Nanobody substitutions on a bacterial VRR-NUC domain protein

What does a binder meet on this part of the target? Mostly a greasy helix face, lined with phenylalanines, with charged residues around it and the chain's aromatic, basic tail close by. The target is a VRR-NUC domain-containing protein from Bacteria, and the binder is a nanobody, a single antibody domain that reaches out with three loops, CDR1, CDR2 and CDR3. The structures and the binding outcomes described here are all computed predictions; none of them has been measured.

Target sequence: MSNGVVEGFNPAKKPKKREFKIEDYLKEQVEKIGGKCYKFVSPGYDGMPDRIVVFSGCVIFVETKRPGKKPRALQKIRLEELQMQGVITAVVSTKKEADFIVDFLSTRYWRT

Starting binder sequence: EVQLVESGGGLVQAGGSLRLSCVASGIILSDKFMAWYRQPPGNERDWVATIGEDLALYADSVKGRFTVSRDNAKNTLYLQMNSLEPEDTATYYCWDRKNNIWGQGTLVTVSS

Predicted starting complex, target first:
């Protein structure tokens, strides 16, 4: 595989970004603190965030993207629509951003 | 020693705008988790906004109206508050998670 997903190990080539999936990392880290990270599916409404993160009464809709990718125009509209309804939203594409979400969840409940 | 000092509070008419500042001294402003909280009179301290390295999150009650930002050159965290409502009346605190340090607070009063 030159630049695509590495489904099997290739020792002559460095691991590709696709072996690290941010959605899996986010799910794992959320679950470690006792939360849930569900795949969100909204038939009939394209562009909705692909994850819903829930912990102790806090709900965050998360759009996961590969590093360097940004939400498409429709995805931005959906995020704005959710924000207008008072829903917490985030776009997460890196390990640091996922860690931030988890830290936020933990710290929020420590302070309330 | 490490200190966080909030300023910019005051009396403002509903619909108005105000920018709060939180100046860090004794340390370089954290490039990680910092937050704004507010305590309405007679109530518990409520989360307002959190900023990390590349990501910011907002409470549903302030989304679209408040923006958190930082200026590393001035070692300062900001909270821009627009379209203020009487329900935004509170003492506003900044918080640095790394050092677990709170500022003394700055009072915002929004009159109708």
């Amino acid at each position: 595989m030159s630049n695509g997903v590495v489904e099997g190990f290739n020792p002559a080539k460095k691991p590709k970004k696709r072996e690290f999936k941010i959605e899996d990392y986010l799910k794992e880290q959320v679950e470690k603190i006792g939360g849930k990270c569900y795949k969100f599916v909204s038939p009939g409404y394209d562009g909705m965030p692909d994850r819903i993160v829930v912990f102790s009464g806090c709900v965050i809709f998360v759009e996961t993207k590969r590093p360097g990718k940004k939400p498409r125009a429709l995805q931005k509209i959906r995020l704005e629509e959710l924000q207008m309804q008072g829903v917490i939203t985030a776009v997460v594409s890196t390990k640091k951003e996922a860690d931030f979400i988890v830290d936020f969840l933990s710290t929020r409940y420590w302070r309330t | 020693e490490v200190q966080l000092v909030e300023s910019g509070g005051g009396l403002v008419q509903a619909g108005g705008s105000l920018r709060l500042s939180c100046v860090a001294s004794g340390i370089i402003l954290s490039d990680k988790f910092m937050a704004w909280y507010r305590q309405p009179p007679g109530n518990e301290r409520d989360w307002v906004a959190t900023i990390g390295e590349d990501l910011a999150l907002y409470a549903d009650s302030v989304k679209g109206r408040f923006t958190v930002s930082r200026d590393n050159a001035k070692n300062t965290l900001y909270l821009q508050m627009n379209s203020l409502e009487p329900e935004d009346t509170a003492t506003y605190y900044c918080w640095d998670r790394k050092n677990n340090i709170w500022g003394q607070g700055t009072l915002v009063t929004v009159s109708s």

Residues are numbered sequentially along each chain, not by an antibody scheme. On the target, F100, I101 and F104 form the greasy centre. K96, E97 and D103 bring charge to the same helix region, strand residues I60 and A90 lie at one side, and T107 to T112 make up the tail end. In the starting model, binder residues T50, L55 and L57 from CDR2 and F33 from CDR1 cover the centre. E53 pairs with K96, R97 in CDR3 pairs with D103, and D54 sits uneasily near E97, which has the same negative charge. Each variant below is compared with the parent, the best design up to that point.

1. Could E53L together with N100D give the binder a tighter hold on the target? In the parent, E53 in CDR2 makes a salt bridge with K96, while N100 in CDR3 has no steady contact with the target. Prediction: no, a looser hold. The model does not place either new side chain reliably, so no new contacts can be read. A likely factor is that leucine has no charge to offer K96, though the pair is not separated. The parent stays.

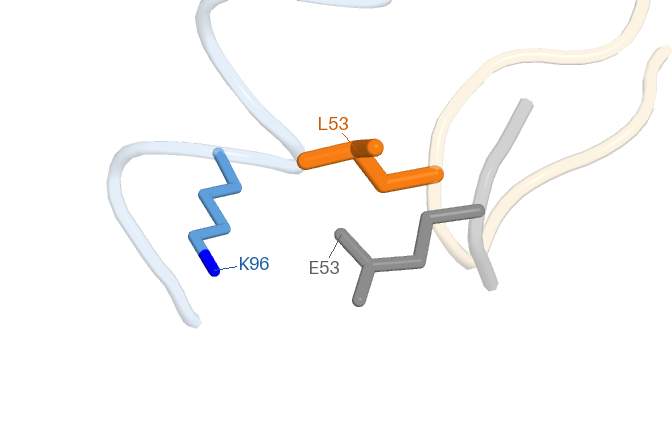
E53L in close-up beside target residue K96, with the old side chain gray, the new one orange and the target blue. These views use one predicted model apiece and draw its polar contacts as dashes; the text follows the consensus of the predictions, so the two can differ.

2. Is L57E likely to be harmful to binding? L57, in CDR2, rests against F100 and F104. Prediction: yes, likely harmful. The variant's placement is too uncertain to give contacts. The probable reason is polarity: glutamate puts a negative charge where the target offers phenylalanine rings. The parent is unchanged.

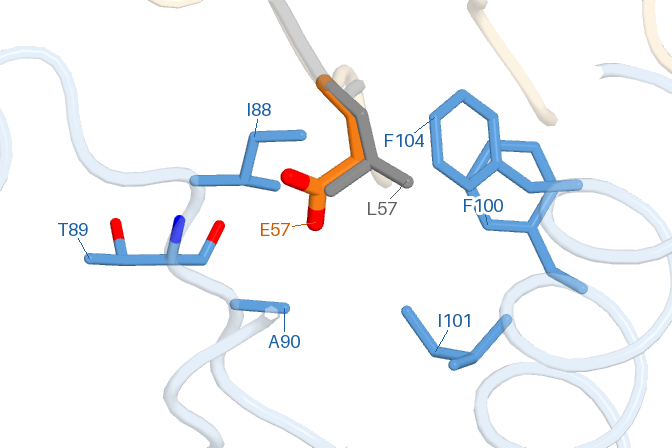
L57E laid onto the earlier design's pose, near target residues I88, T89, A90, F100, I101 and F104.

3. Does the variant with T50I and R97N bind the target less well than the parent? T50 in CDR2 touches F100 and F104. R97 in CDR3 lies against D103 and T107 and forms a salt bridge with D103. Prediction: yes, less well. Neither new residue has a dependable position in the model. Asparagine carries no charge, so it cannot replace the salt bridge to D103, which may explain part of the loss; the share due to T50I is unknown. The parent carries on.

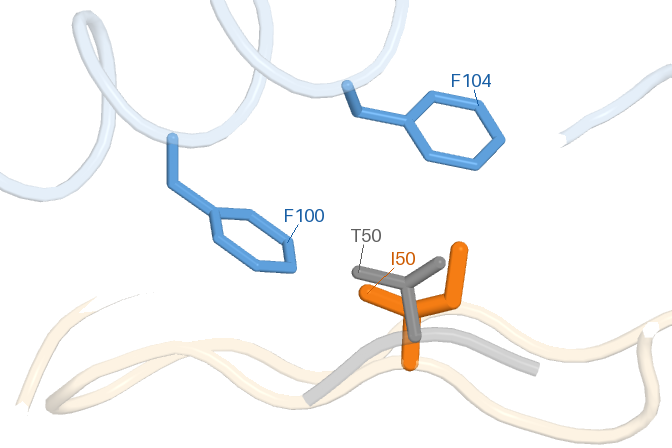
T50I in close-up, facing target residues F100 and F104.

4. What's the effect of T50S plus L57D on binding to the target? Both residues sit in CDR2, and both touch F100 and F104 in the parent. Prediction: negative. The model gives no contacts that can be trusted for S50 or D57. Aspartate's charge probably suits this greasy patch poorly, as glutamate's seemed to at the same position, but the serine was changed at the same time. The parent is kept.

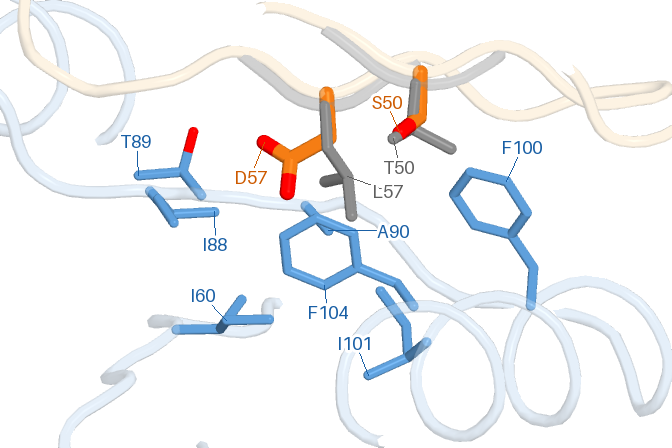
L57D and T50S laid onto the earlier design's pose, near target residues I60, I88, T89, A90, F100, I101 and F104.

5. Is this binder a worse binder after F33M than the parent is? F33, in CDR1, packs against F100, D103, F104 and T107. Prediction: no, it binds better. M33 keeps F100, D103 and F104, and exchanges T107 for Y109. Methionine is greasy but more flexible than phenylalanine, which may let it settle among these neighbours more easily. This is a single substitution, so the gain belongs to it, and the F33M variant becomes the parent.

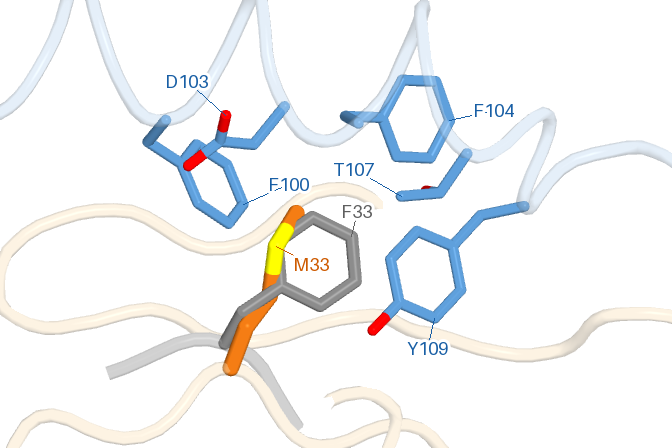
F33M in close-up among target residues F100, D103, F104, T107 and Y109.

6. Characterise the effect of T50I with G52F on binding to the target. In the new parent, T50 touches F100, F104 and Y109, while G52, also in CDR2, only grazes F100. Prediction: strongly unfavourable; binding suffers badly. Both new side chains lack a credible placement. Size is the plausible culprit, since phenylalanine adds a large ring where glycine had no side chain at all, although T50I may contribute. The parent remains.

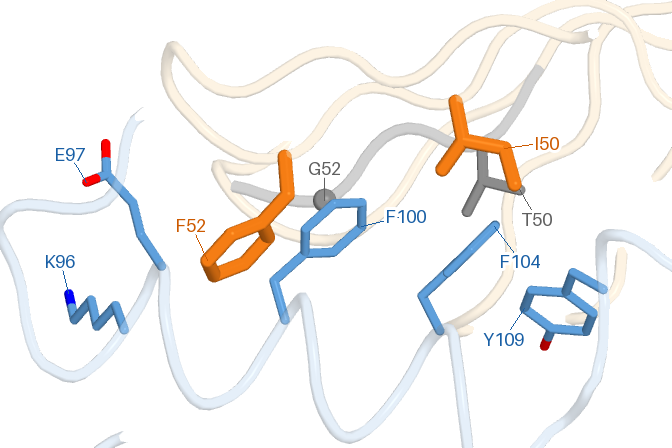
T50I and G52F in close-up, near target residues K96, E97, F100, F104 and Y109.

7. Could L29I combined with L57F give the binder a tighter hold on the target? L29 in CDR1 has no steady contact with the target; L57 lies against F100, I101 and F104. Prediction: yes, a tighter hold. F57 keeps those three and adds I60, I88 and A90, while I29 still touches nothing steadily. There is a price: W47 leaves I88, L55 leaves I101 and D60 leaves G86. The larger aromatic side chain probably fills the greasy patch better, though this pair alone cannot prove it. The variant becomes the parent.

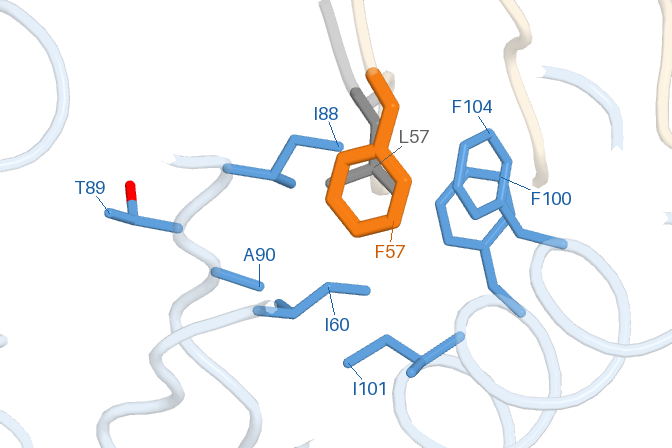
L57F in close-up among target residues I60, I88, T89, A90, F100, I101 and F104.

8. Is T50D with R97H likely to be harmful to binding? T50 touches F100, F104 and Y109, and R97 now lies against T107 and Y109. Prediction: yes, likely harmful. D50 gains a salt bridge with R111 and stays on F100 and F104, but loses Y109. H97 keeps only T107, and M33 lets go of F104. The new ion pair evidently does not make up for the rest, perhaps because a charge sits poorly beside two phenylalanines. The parent stands.

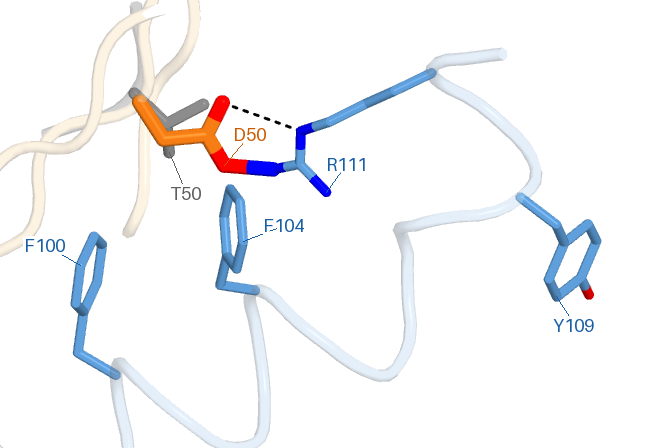
T50D in close-up, near target residues F100, F104, Y109 and R111.

9. Does the F57W variant bind the target less well than the parent? F57 reaches I60, I88, A90, F100, I101 and F104. Prediction: yes, far less well. The model cannot settle on a pose for W57, so its contacts are unknown. Tryptophan is also aromatic, so the likely trouble is its extra bulk. The parent is retained.

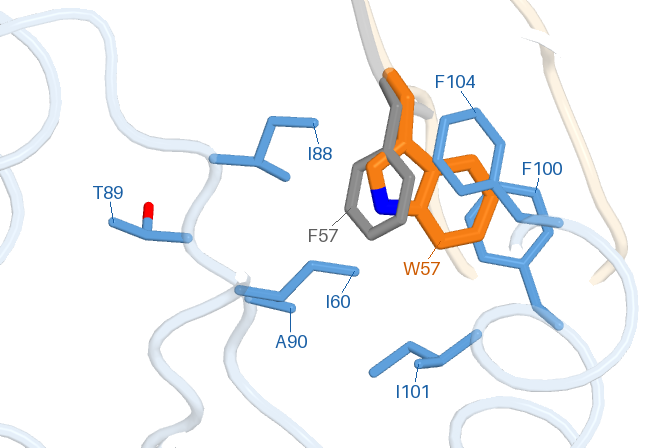
F57W laid onto the earlier design's pose, near target residues I60, I88, T89, A90, F100, I101 and F104.

10. What's the effect of F57L on binding to the target? This restores the starting residue at position 57 while leaving I29 in place. F57 touches I60, I88, A90, F100, I101 and F104. Prediction: negative. L57 holds I88, F100, I101 and F104 but gives up I60 and A90. W47 returns to I88, L55 to I101 and D60 to G86, yet that does not rescue the variant. Leucine is smaller and has no ring, so it probably covers less of the patch. Because only position 57 changes, this also suggests that phenylalanine mattered in the earlier pair. The parent stays.

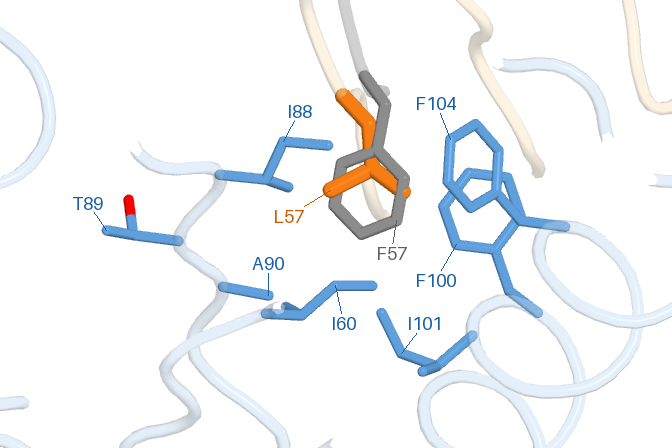
F57L in close-up among target residues I60, I88, T89, A90, F100, I101 and F104.

11. Is this binder a worse binder after I51T and L55Y than the parent is? Both positions are in CDR2. I51 has only a marginal touch on F100, while L55 packs against E97 and F100. Prediction: yes, it binds much worse. No reliable contacts emerge for T51 or Y55. Both substitutions add a polar hydroxyl, and tyrosine is also larger than leucine, so either change could be upsetting the loop. The parent is unchanged.

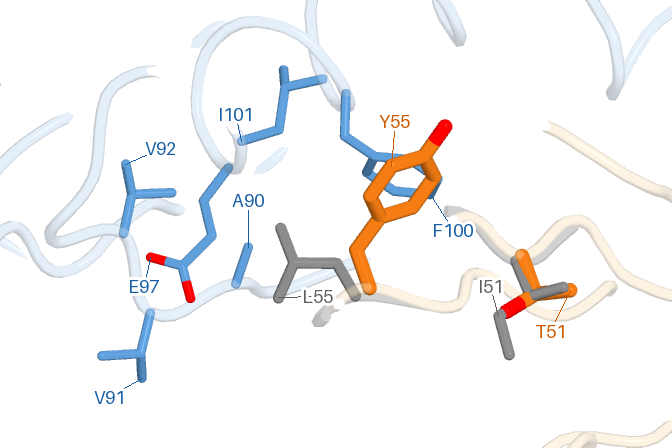
L55Y and I51T laid onto the earlier design's pose, near target residues A90, V91, V92, E97, F100 and I101.

12. Characterise the effect of A56M with F57Y on binding to the target. A56 in CDR2 makes slight contact with F100, and its neighbour F57 covers I60, I88, A90, F100, I101 and F104. Prediction: strongly unfavourable; binding suffers badly. The modelled position of the new pair is not dependable. Tyrosine is phenylalanine with a hydroxyl, and that polar group may be unwelcome in a greasy patch, but the bulkier M56 could equally be to blame. The parent holds.

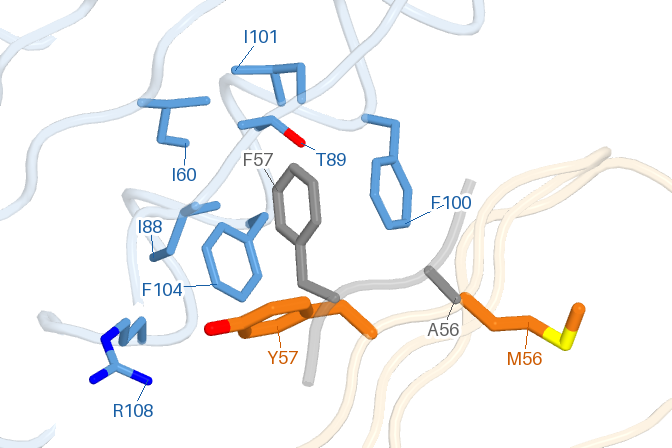
F57Y and A56M in close-up, near target residues I60, I88, T89, F100, I101, F104 and R108.

13. Could E53Q along with F57T give the binder a tighter hold on the target? E53 packs against K96 and forms a salt bridge with it; F57 covers its usual six residues, from I60 to F104. Prediction: no, a much looser hold. Neither replacement can be located with confidence. Glutamine is neutral and threonine is small and partly polar, so both the charge pairing and the greasy cover are probably weakened, in unknown proportion. The parent continues.

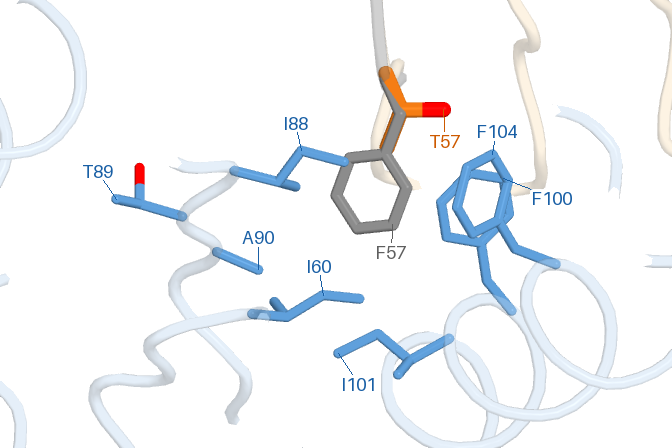
F57T laid onto the earlier design's pose, near target residues I60, I88, T89, A90, F100, I101 and F104.

14. Is T50K with F57P likely to be harmful to binding? T50 touches F100, F104 and Y109, and F57 covers the greasy patch as before. Prediction: yes, likely very harmful. The model yields no firm pose for K50 or P57. Proline lacks the aromatic ring that phenylalanine lays on the patch, which may account for much of the loss, though a charged lysine arrives at the same time. The parent stays.

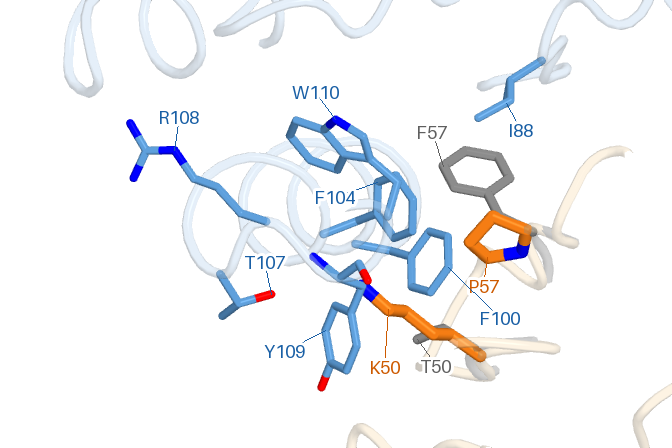
F57P and T50K laid onto the earlier design's pose, near target residues I88, F100, F104, T107, R108, Y109 and W110.

15. Does the variant with D54R and W95M bind the target less well than the parent? D54 in CDR2 sits close to E97, negative beside negative. W95 in CDR3 packs against Y109. Prediction: no, it binds far better. R54 lies against E97 and forms a salt bridge with it, while M95 has no steady contact. Nearby, the side chain of R97 leaves its packing on T107 but hydrogen-bonds to the backbone of T107 and R111, and K98 forms a salt bridge with D103. Replacing a repulsion with an attraction is a natural explanation, but W95M was never tested apart. This variant becomes the parent.

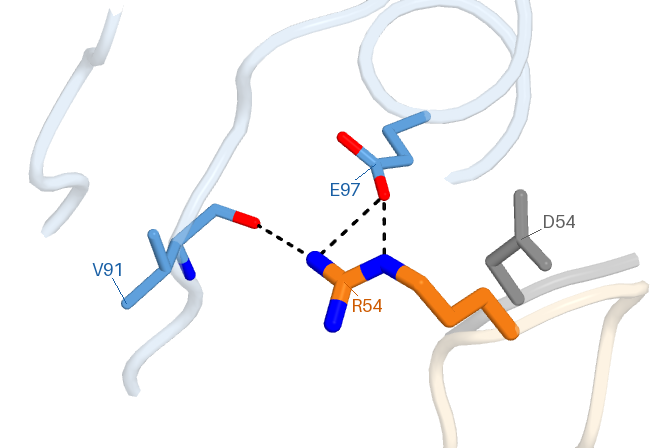
D54R in close-up, near target residues V91 and E97.

16. What's the effect of T50A plus G52L on binding to the target? T50 touches F100, F104 and Y109; G52 barely meets F100. Prediction: negative, and strongly so. The binder shifts on the target. A50 touches F100 and W110, and L52 reaches K96, E97 and F100. D31 gains a salt bridge and a backbone hydrogen bond to K96, and the side chain of Y37 hydrogen-bonds to the backbone of W110. Meanwhile M33 loses D103, F104 and Y109. The added bulk at position 52 may be what displaces the binder. The parent remains.

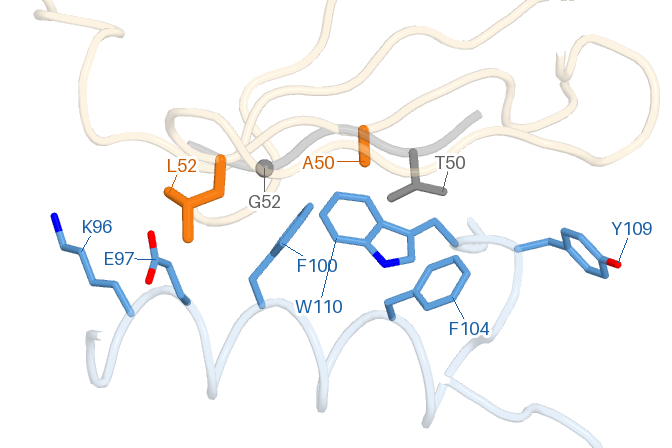
T50A and G52L in close-up, near target residues K96, E97, F100, F104, Y109 and W110.

17. Is this binder a worse binder after G52K and R97V than the parent is? G52 only skims F100. R97 packs against Y109, and its side chain hydrogen-bonds to the backbone of T107, R108 and R111. Prediction: yes, it binds much worse. Contacts for K52 and V97 cannot be read reliably. Valine's side chain cannot form hydrogen bonds, so losing that network is a likely cause, with G52K a possible second. The parent is kept.

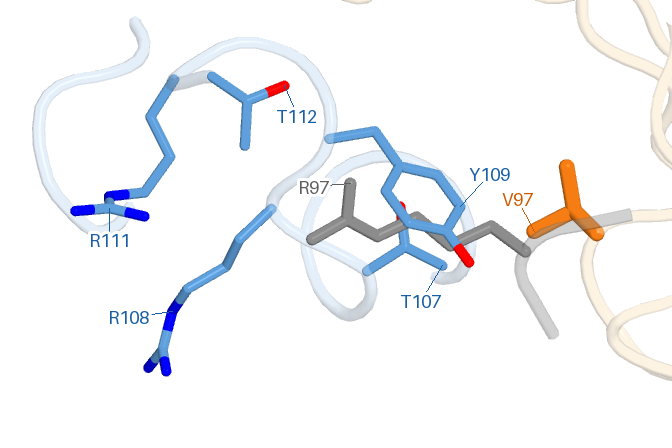
R97V in close-up, near target residues T107, R108, Y109, R111 and T112.

18. Characterise the effect of G52A with L55F on binding to the target. G52 scarcely touches F100, and L55 packs against E97 and F100. Prediction: strongly unfavourable; binding suffers badly. Yet contacts are gained: A52 packs on F100, F55 adds I101, E53 packs on K96 and F100, and the side chain of K63 hydrogen-bonds to the backbone of G86. Against that, T50 loses F100, and F57 loses both I60 and F100. The larger side chains may be crowding these neighbours, but the contacts do not fully explain so large a drop. The parent stays.

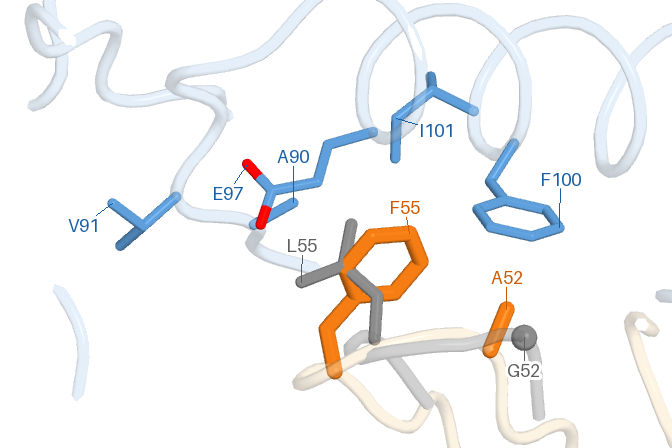
L55F and G52A in close-up, near target residues A90, V91, E97, F100 and I101.

19. Could F57M give the binder a tighter hold on the target? F57 covers I60, I88, A90, F100, I101 and F104. Prediction: no, a much looser hold. M57 keeps five of the six, losing only A90, while E53 packs on K96 and L55 regains I101. The contact list hardly accounts for the size of the loss; the missing aromatic ring is the most obvious difference. The parent is not replaced.

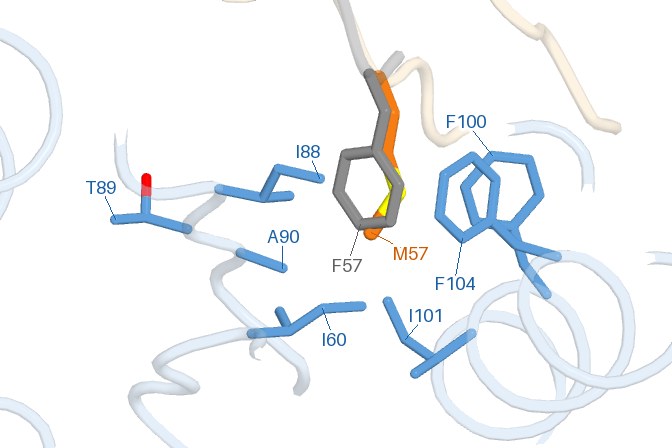
F57M in close-up among target residues I60, I88, T89, A90, F100, I101 and F104.

The best design is therefore the variant from the fifteenth question, which carries L29I, F33M, D54R, L57F and W95M. It is predicted to bind far better than the starting binder.

Final binder sequence: EVQLVESGGGLVQAGGSLRLSCVASGIIISDKMMAWYRQPPGNERDWVATIGERLAFYADSVKGRFTVSRDNAKNTLYLQMNSLEPEDTATYYCMDRKNNIWGQGTLVTVSS

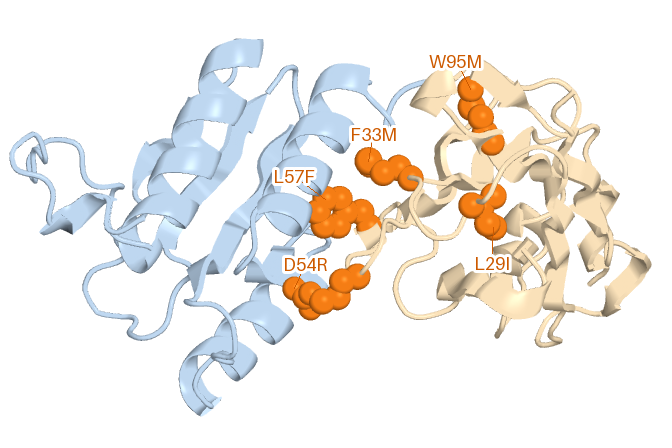
The whole final complex, with the target pale blue, the binder pale orange and the side chains that differ from the start shown as orange spheres.

So what does this target want from a binder? The predictions favor a greasy, aromatic centre with charges matched around it. Position 57 is the clearest case: phenylalanine does best over I60, I88, A90, F100, I101 and F104. Leucine, methionine and tryptophan each do worse on their own, and so does glutamate when it replaces the original leucine. Aspartate, tyrosine, threonine and proline also fail there, but always alongside another change. At position 33, methionine is favored over phenylalanine against F100, D103, F104 and Y109.

Around that centre, charge should complement the target. An arginine at 54 facing E97 belongs to the largest predicted gain, though W95M came with it. A glutamate at 53 facing K96 looks worth keeping, since both variants that remove it do worse, each with a second change. Arginine at 97 looks similarly useful for its hydrogen bonds to the backbone of the target's tail, and K98 can pair with D103.

The rest of CDR2 seems to have little room for change. Every variant that alters T50, G52 or L55 is predicted to bind less well, so threonine, glycine and leucine are the safer choices, but none of these positions was tested alone. What the predictions advise against is charge in the greasy centre, bulk at position 52, and judging a design by its number of contacts: several variants gain contacts and still lose predicted affinity.